# Reading a nanobody's interface with an actinomycete toxin

The target, a toxin from Actinomycetes: MKVHESARKHGIDPEDAIQAATWSLWIEDLDDDSPARQLRLGFDTHGRLLETVVLVFDSGNELVIHAMPARPQMLDLLP

The starting nanobody (VHH): EVQLVESGGGLVQPGGSLRLSCAASGFTSSIELMAWYRQAPGKGRELVAGISNGDNIFYADSVKGRFTISRDNAKNTLYLQMNSLRPEDTAVYYCAATSRKYGGSVRVGHWGQGTLVTVSS

Co-folded model of the target and the binder:
């Protein structure tokens, strides 16, 4: 899994974005296009809940294109 | 109704061991990922260890070599063997599991109630 430069605009370290995206508790496809574009919710290395957007290529390679602290309404998606 | 029920927490001295268990029930689709999280007083929730269907295992650096995650797929039970316990391991430990929803396009996480582990003299 790699982190695109665009994912850094909210100051999230790549390590935190990768952990939150890899061990996510929520994954949803945002569209039916290729590569797959997924919204993911997971905790970073500091215990913060992050929203990430991940591109999933047909090869199985993954690229994080967005990472930020989860907006309050995203907490409703977790049990 | 999906339930995750943790057990095995308690009070233990530094250097001691505990084995946590998490029994999962009520899932209507396959469980794709299970993990242990912990939360110490005044701190955020930390991923301690995770295990996935692809036999991928994760450990936080703070627990590597001391903790072992495993699962029994026949019983849908997750385990955490905690050895060489330290006072900084004191926390509420939560089991988490994810499963697919809506025909597999959405993955939803579930949490247990937590089990308290206290490491103190």
């Amino acid at each position: 899994m790699k982190v695109h430069e665009s994912a850094r605009k909210h100051g999230i370290d790549p390590e935190d974005a990768i952990q939150a995206a890899t061990w996510s508790l929520w994954i949803e496809d945002l569209d039916d296009d290729s590569p797959a574009r997924q919204l993911r919710l997971g905790f970073d290395t500091h215990g913060r809940l992050l929203e990430t957007v991940v591109l999933v290529f047909d090869s199985g390679n993954e690229l994080v294109i967005h990472a930020m602290p989860a907006r309050p309404q995203m907490l409703d998606l977790l049990p | 109704e999906v339930q995750l029920v943790e057990s095995g927490g308690g009070l233990v001295q530094p250097g001691g061991s505990l084995r946590l268990s998490c029994a999962a029930s009520g899932f209507t689709s396959s469980i794709e990922l299970m993990a242990w999280y912990r939360q110490a007083p005044g701190k955020g929730r930390e991923l301690v260890a995770g295990i996935s269907n692809g036999d991928n295992i994760f450990y936080a650096d703070s627990v590597k070599g001391r903790f072992t995650i495993s699962r029994d797929n026949a019983k849908n039970t997750l385990y955490l063997q905690m050895n060489s316990l330290r006072p900084e391991d004191t926390a509420v430990y939560y089991c988490a599991a994810t499963s697919r929803k809506y025909g597999g396009s959405v993955r939803v996480g579930h949490w247990g109630q937590g089990t308290l582990v206290t490491v103190s003299s």

The target site includes a strand from L25 to D29, loop residues W23, S24, T45 and P79, and nearby Q19, F43, D44 and E62. Every structure and binding outcome here comes from computation, not measurement.

Numbering is sequential along each chain, and residues are the binder's unless assigned to the target. Each variant is made from and compared with the baseline, the best design so far.

## The CDR3 loop

The starting design has no reliable pose, so its contacts are unknown. Is S to N at position 105 a gain or a loss for binding?

Seemingly neither: the prediction is a wash, and the baseline stays. N105 only grazes target I27, E28 and D29, probably too lightly to matter.

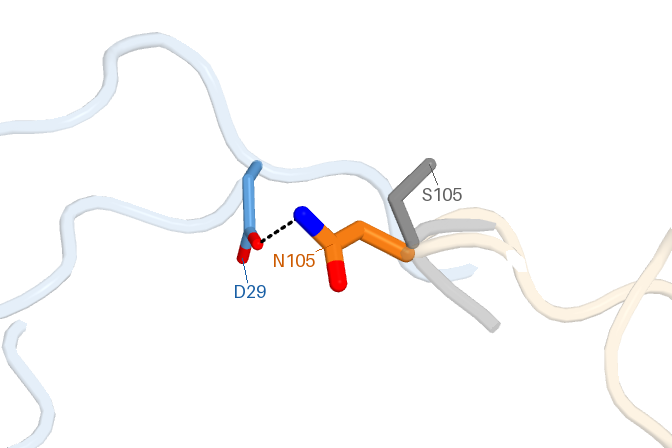
S to N at position 105 beside target D29, with the old side chain gray, the new one orange and target residues blue. Only one of the repeated predictions is pictured each time, with dashes for its possible hydrogen bonds; the discussion ignores those that don't recur across predictions.

What is the effect of pairing S to N at position 105 with R to K at position 107?

Neutral: predicted binding is about the same, and neither mutation is kept. There is still no dependable pose to interpret.

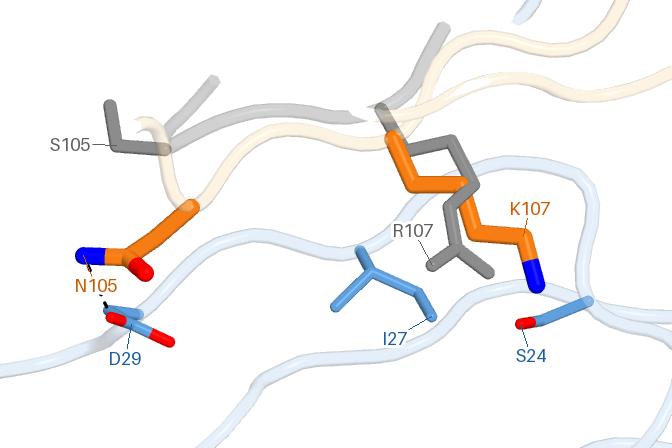
S to N at position 105 and R to K at position 107, with target S24, I27 and D29.

After S to A at position 99, does the nanobody bind more or less avidly?

More avidly, by prediction, and this becomes the baseline. A pose emerges, yet A99 makes no consistent target contact. Removing the hydroxyl may help indirectly, through the shape of CDR3.

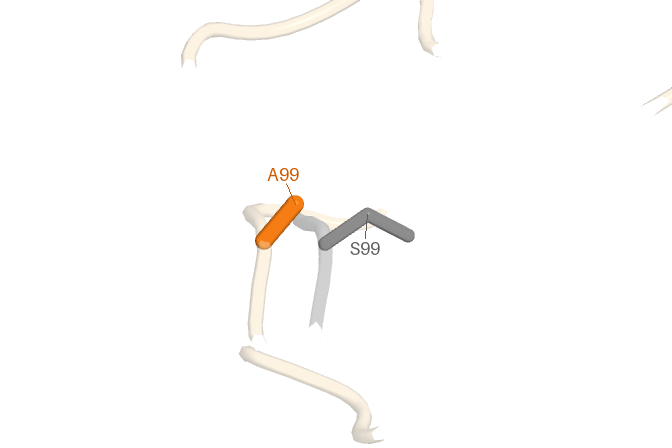
S to A at position 99, with no target residue close enough to draw.

## Along the target's strand

G50 in CDR2 brushes target W23, and G109 in CDR3 shares a backbone hydrogen bond with target L25. Is binding diminished by G to T at position 50 with G to Y at position 109?

Yes, predicted binding falls sharply, and the baseline stays. No reliable pose remains. Either glycine may sit where a side chain cannot easily fit.

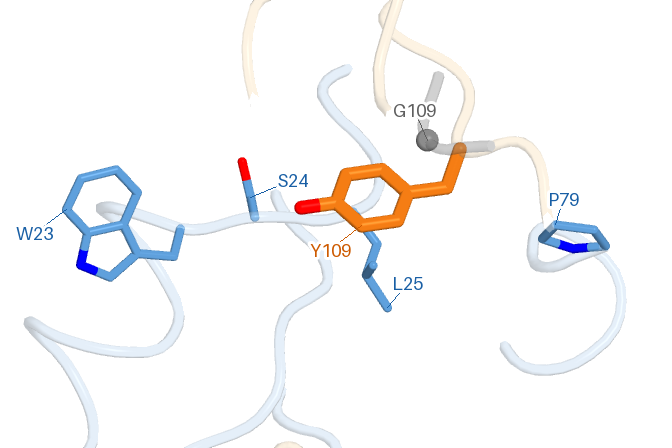
G to Y at position 109, with target W23, S24, L25 and P79.

R107 rests against target I27 and pairs with its backbone, extending the pairing at G109. Is R to K at position 107 with G to D at position 109 a gain or a loss?

A large predicted loss, so neither is kept. The pose becomes uncertain. Burying aspartate's charge could be costly, though lysine may contribute too.

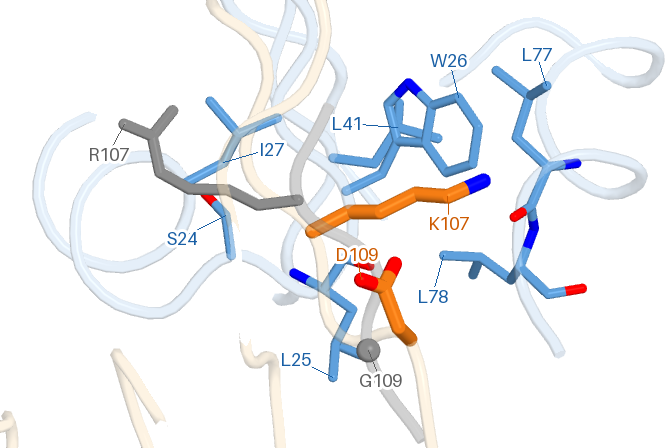
R to K at position 107 and G to D at position 109, laid onto the earlier pose beside target S24 through I27.

At those same two contacts, how would you characterise R to Y at position 107 with G to F at position 109?

Very unfavourable in the prediction, and both are dropped. No convincing pose survives, perhaps because the rings disrupt the backbone pairing.

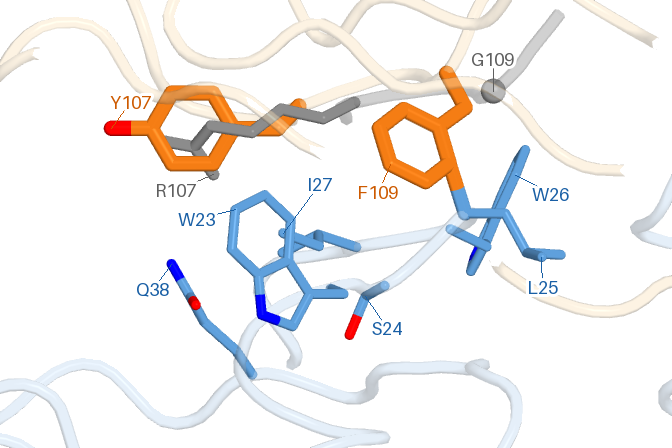
R to Y at position 107 and G to F at position 109, with target W23 through I27.

In CDR3, T98 hydrogen-bonds to the backbone of target S24, while V106 lies against target W26 and E28. After T to H at position 98 and V to W at position 106, is binding more or less avid?

Much less, as modelled, and the baseline stands. The variant finds no clear pose, and either larger side chain could be crowding the interface.

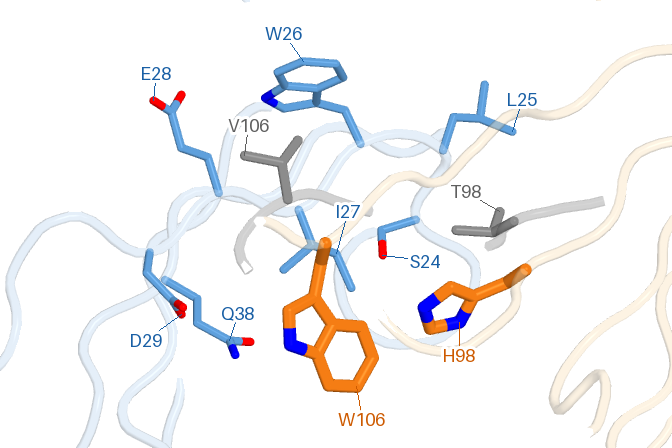
T to H at position 98 and V to W at position 106, with target S24 through D29.

## Around target W23 and D29

F58 in CDR2 leans on target W23, and T98 bonds to target S24. Is binding diminished by F to M at position 58 with T to P at position 98?

No, predicted binding is enhanced, and both join the baseline. M58, P98 and A35 all meet target W23, while A99 now pairs with the backbone of target S24 and touches target L25. Flexible methionine and rigid proline may together form a better nonpolar pocket for the tryptophan.

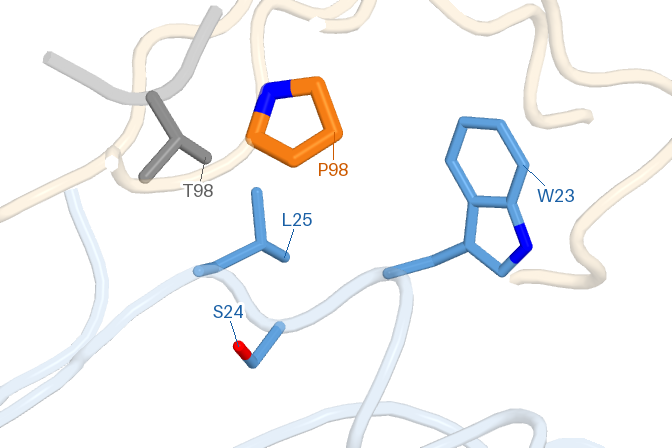
T to P at position 98, with target W23, S24 and L25.

S105 shares a backbone hydrogen bond with target D29. On this baseline, is S to N at position 105 a gain or a loss?

Neither, by prediction, so it is not kept. N105 makes the same bond, which presumably depends little on the side chain.

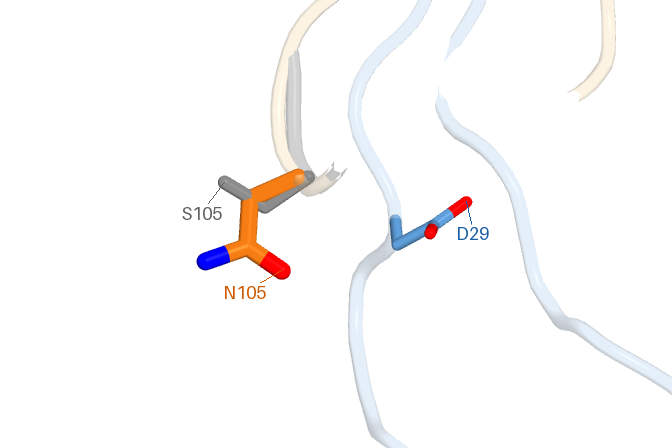
S to N at position 105, with target D29.

L33 in CDR1 sits against target W23, and G104 in CDR3 skims target D29. What is the effect of L to I at position 33 with G to N at position 104?

Unfavourable: predicted binding suffers greatly, and both are discarded. With no trustworthy pose, the cause is unclear. Isoleucine's branching may fit poorly, or the loop may need glycine's flexibility.

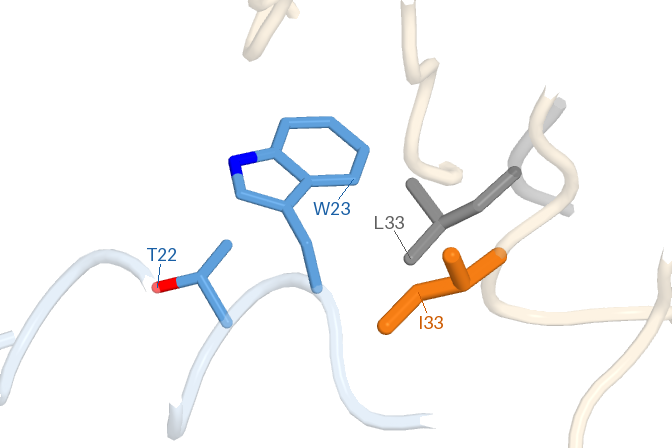
L to I at position 33, with target T22 and W23.

M58 contacts target W23, and G109 pairs with target L25. After M to N at position 58 and G to A at position 109, is binding more or less avid?

Less avid, as computed, and the baseline holds. Both contacts persist, N58 adds a hydrogen bond to target Q19, and A109 presses on target L25. However, V108 loses target P79 and W111 loses target F43. That nonpolar packing may be worth more than the additions.

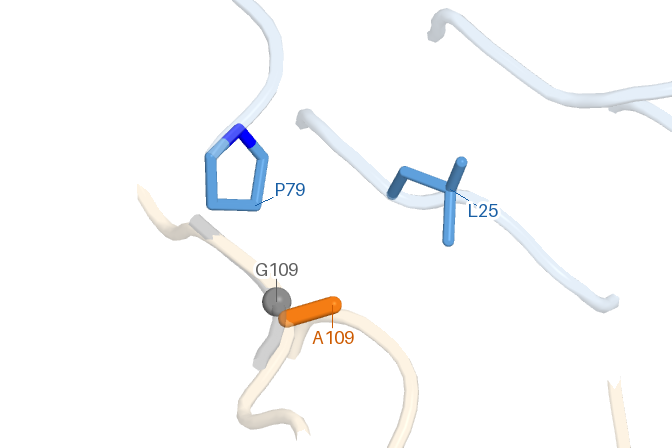
G to A at position 109, with target L25 and P79.

A35 in CDR1 touches target W23. K101 in CDR3 forms a salt bridge with target E62 and a backbone hydrogen bond to target Q38. Is binding diminished by A to F at position 35 with K to Y at position 101?

Yes, heavily in the prediction, and neither is kept. No dependable pose remains, possibly through crowding at position 35, loss of the charge pair, or both.

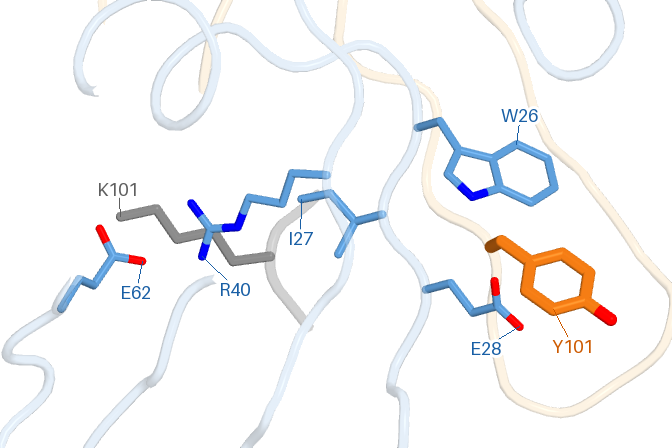
K to Y at position 101, laid onto the earlier pose near target W26, E28, R40 and E62.

With A35 against target W23, is A to I at position 35 alone a gain or a loss?

A large predicted loss, so alanine stays. The pose shifts: I35 meets target L25, P98 meets target S24 and L25, and M58 reaches target Q19. Meanwhile Y37, L47 and P98 lose target W23, suggesting that isoleucine takes up room the tryptophan needs.

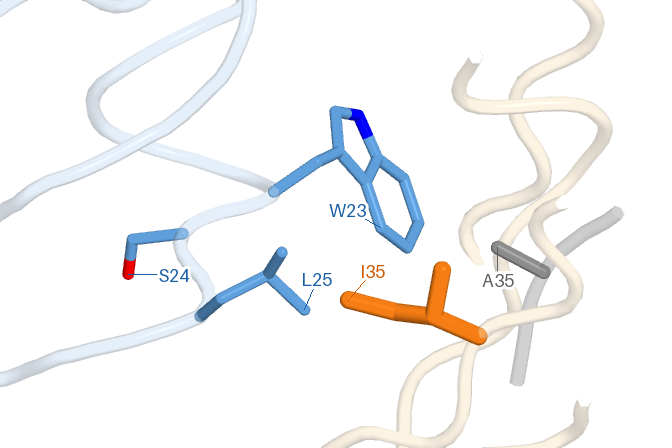
A to I at position 35, with target W23, S24 and L25.

## The CDR3 strand and CDR2

R107 pairs with target I27 and forms a salt bridge with target D29, while G109 pairs with target L25. How would you characterise R to K at position 107 with G to L at position 109?

Strongly unfavourable, as modelled, and the baseline is unchanged. The pose is unresolved. Lysine preserves the charge, so leucine's bulk is a plausible but unproven cause.

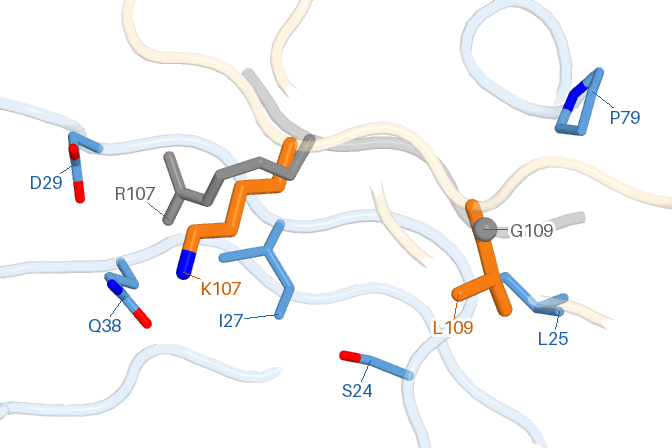
R to K at position 107 and G to L at position 109, with target L25, I27, D29 and P79.

G54 in CDR2 has no lasting target contact, and S105 pairs with target D29. After G to D at position 54 and S to N at position 105, is binding more or less avid?

More avid, by prediction, and both enter the baseline. N105 keeps the backbone bond, and D54 makes no consistent contact. In the framework, E46 and L47 now touch target T45, and L47 pairs with the backbone of target D44. Since N105 alone is neutral, D54 probably matters, by itself or in combination, though its contacts do not explain how.

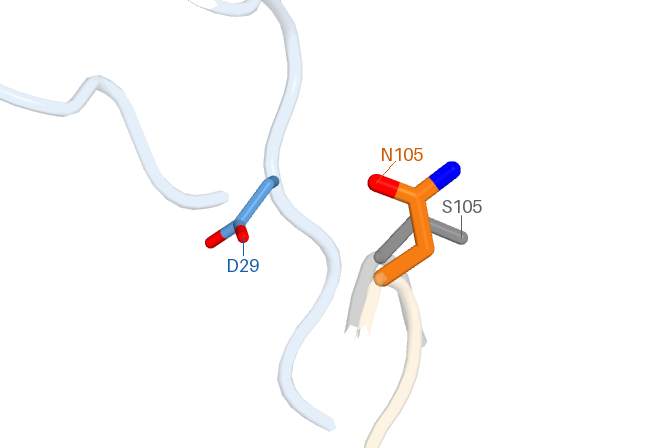
S to N at position 105, with target D29.

G50 lightly touches target W23, while R107 engages target I27 and D29. Is binding diminished by G to A at position 50 with R to W at position 107?

Yes, predicted binding drops steeply, and neither is kept. No reliable pose is found. The added methyl may crowd target W23, and tryptophan cannot replace arginine's salt bridge.

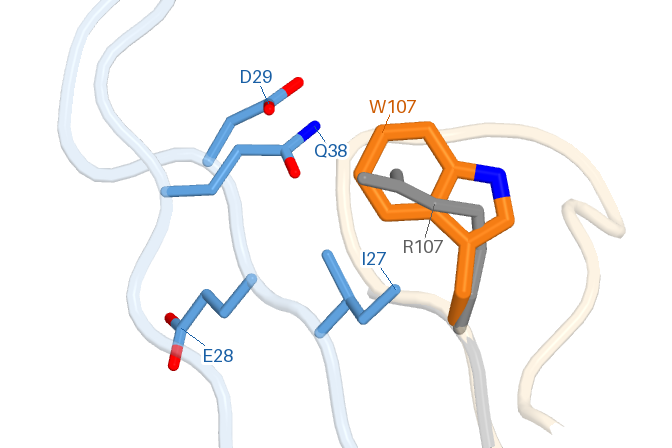
R to W at position 107, with target I27, E28, D29 and Q38.

## The whole interface

The best design carries D54, M58, P98, A99 and N105, and is predicted to bind far better than the start: EVQLVESGGGLVQPGGSLRLSCAASGFTSSIELMAWYRQAPGKGRELVAGISNDDNIMYADSVKGRFTISRDNAKNTLYLQMNSLRPEDTAVYYCAAPARKYGGNVRVGHWGQGTLVTVSS

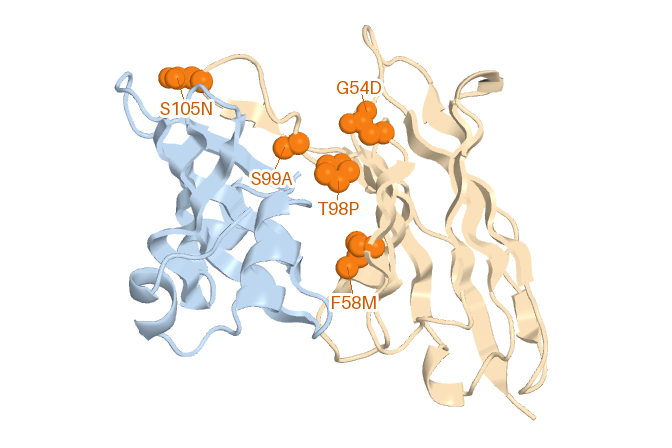
The final complex, with the target pale blue, the binder pale orange and side chains that differ from the start as orange spheres.

The predictions favour a nonpolar pocket around target W23, lined by L33, L47, M58 and P98, with Y37 bonding to the tryptophan's backbone. Position 35 is best kept small, and possibly position 50 too.

They also favour backbone pairing of A99, N105, R107 and G109 with target S24, D29, I27 and L25, respectively. Nonpolar V106 and V108 cover target W26, and W111 meets target L25, F43 and P79. Positive K101 and R107 complement target E62 and D29, while framework E46 and L47 reach target T45.

The main things to avoid are bulk at position 35 and, less certainly, replacing G109. Every variant that replaces this glycine is predicted to bind worse, although each also carries a second mutation.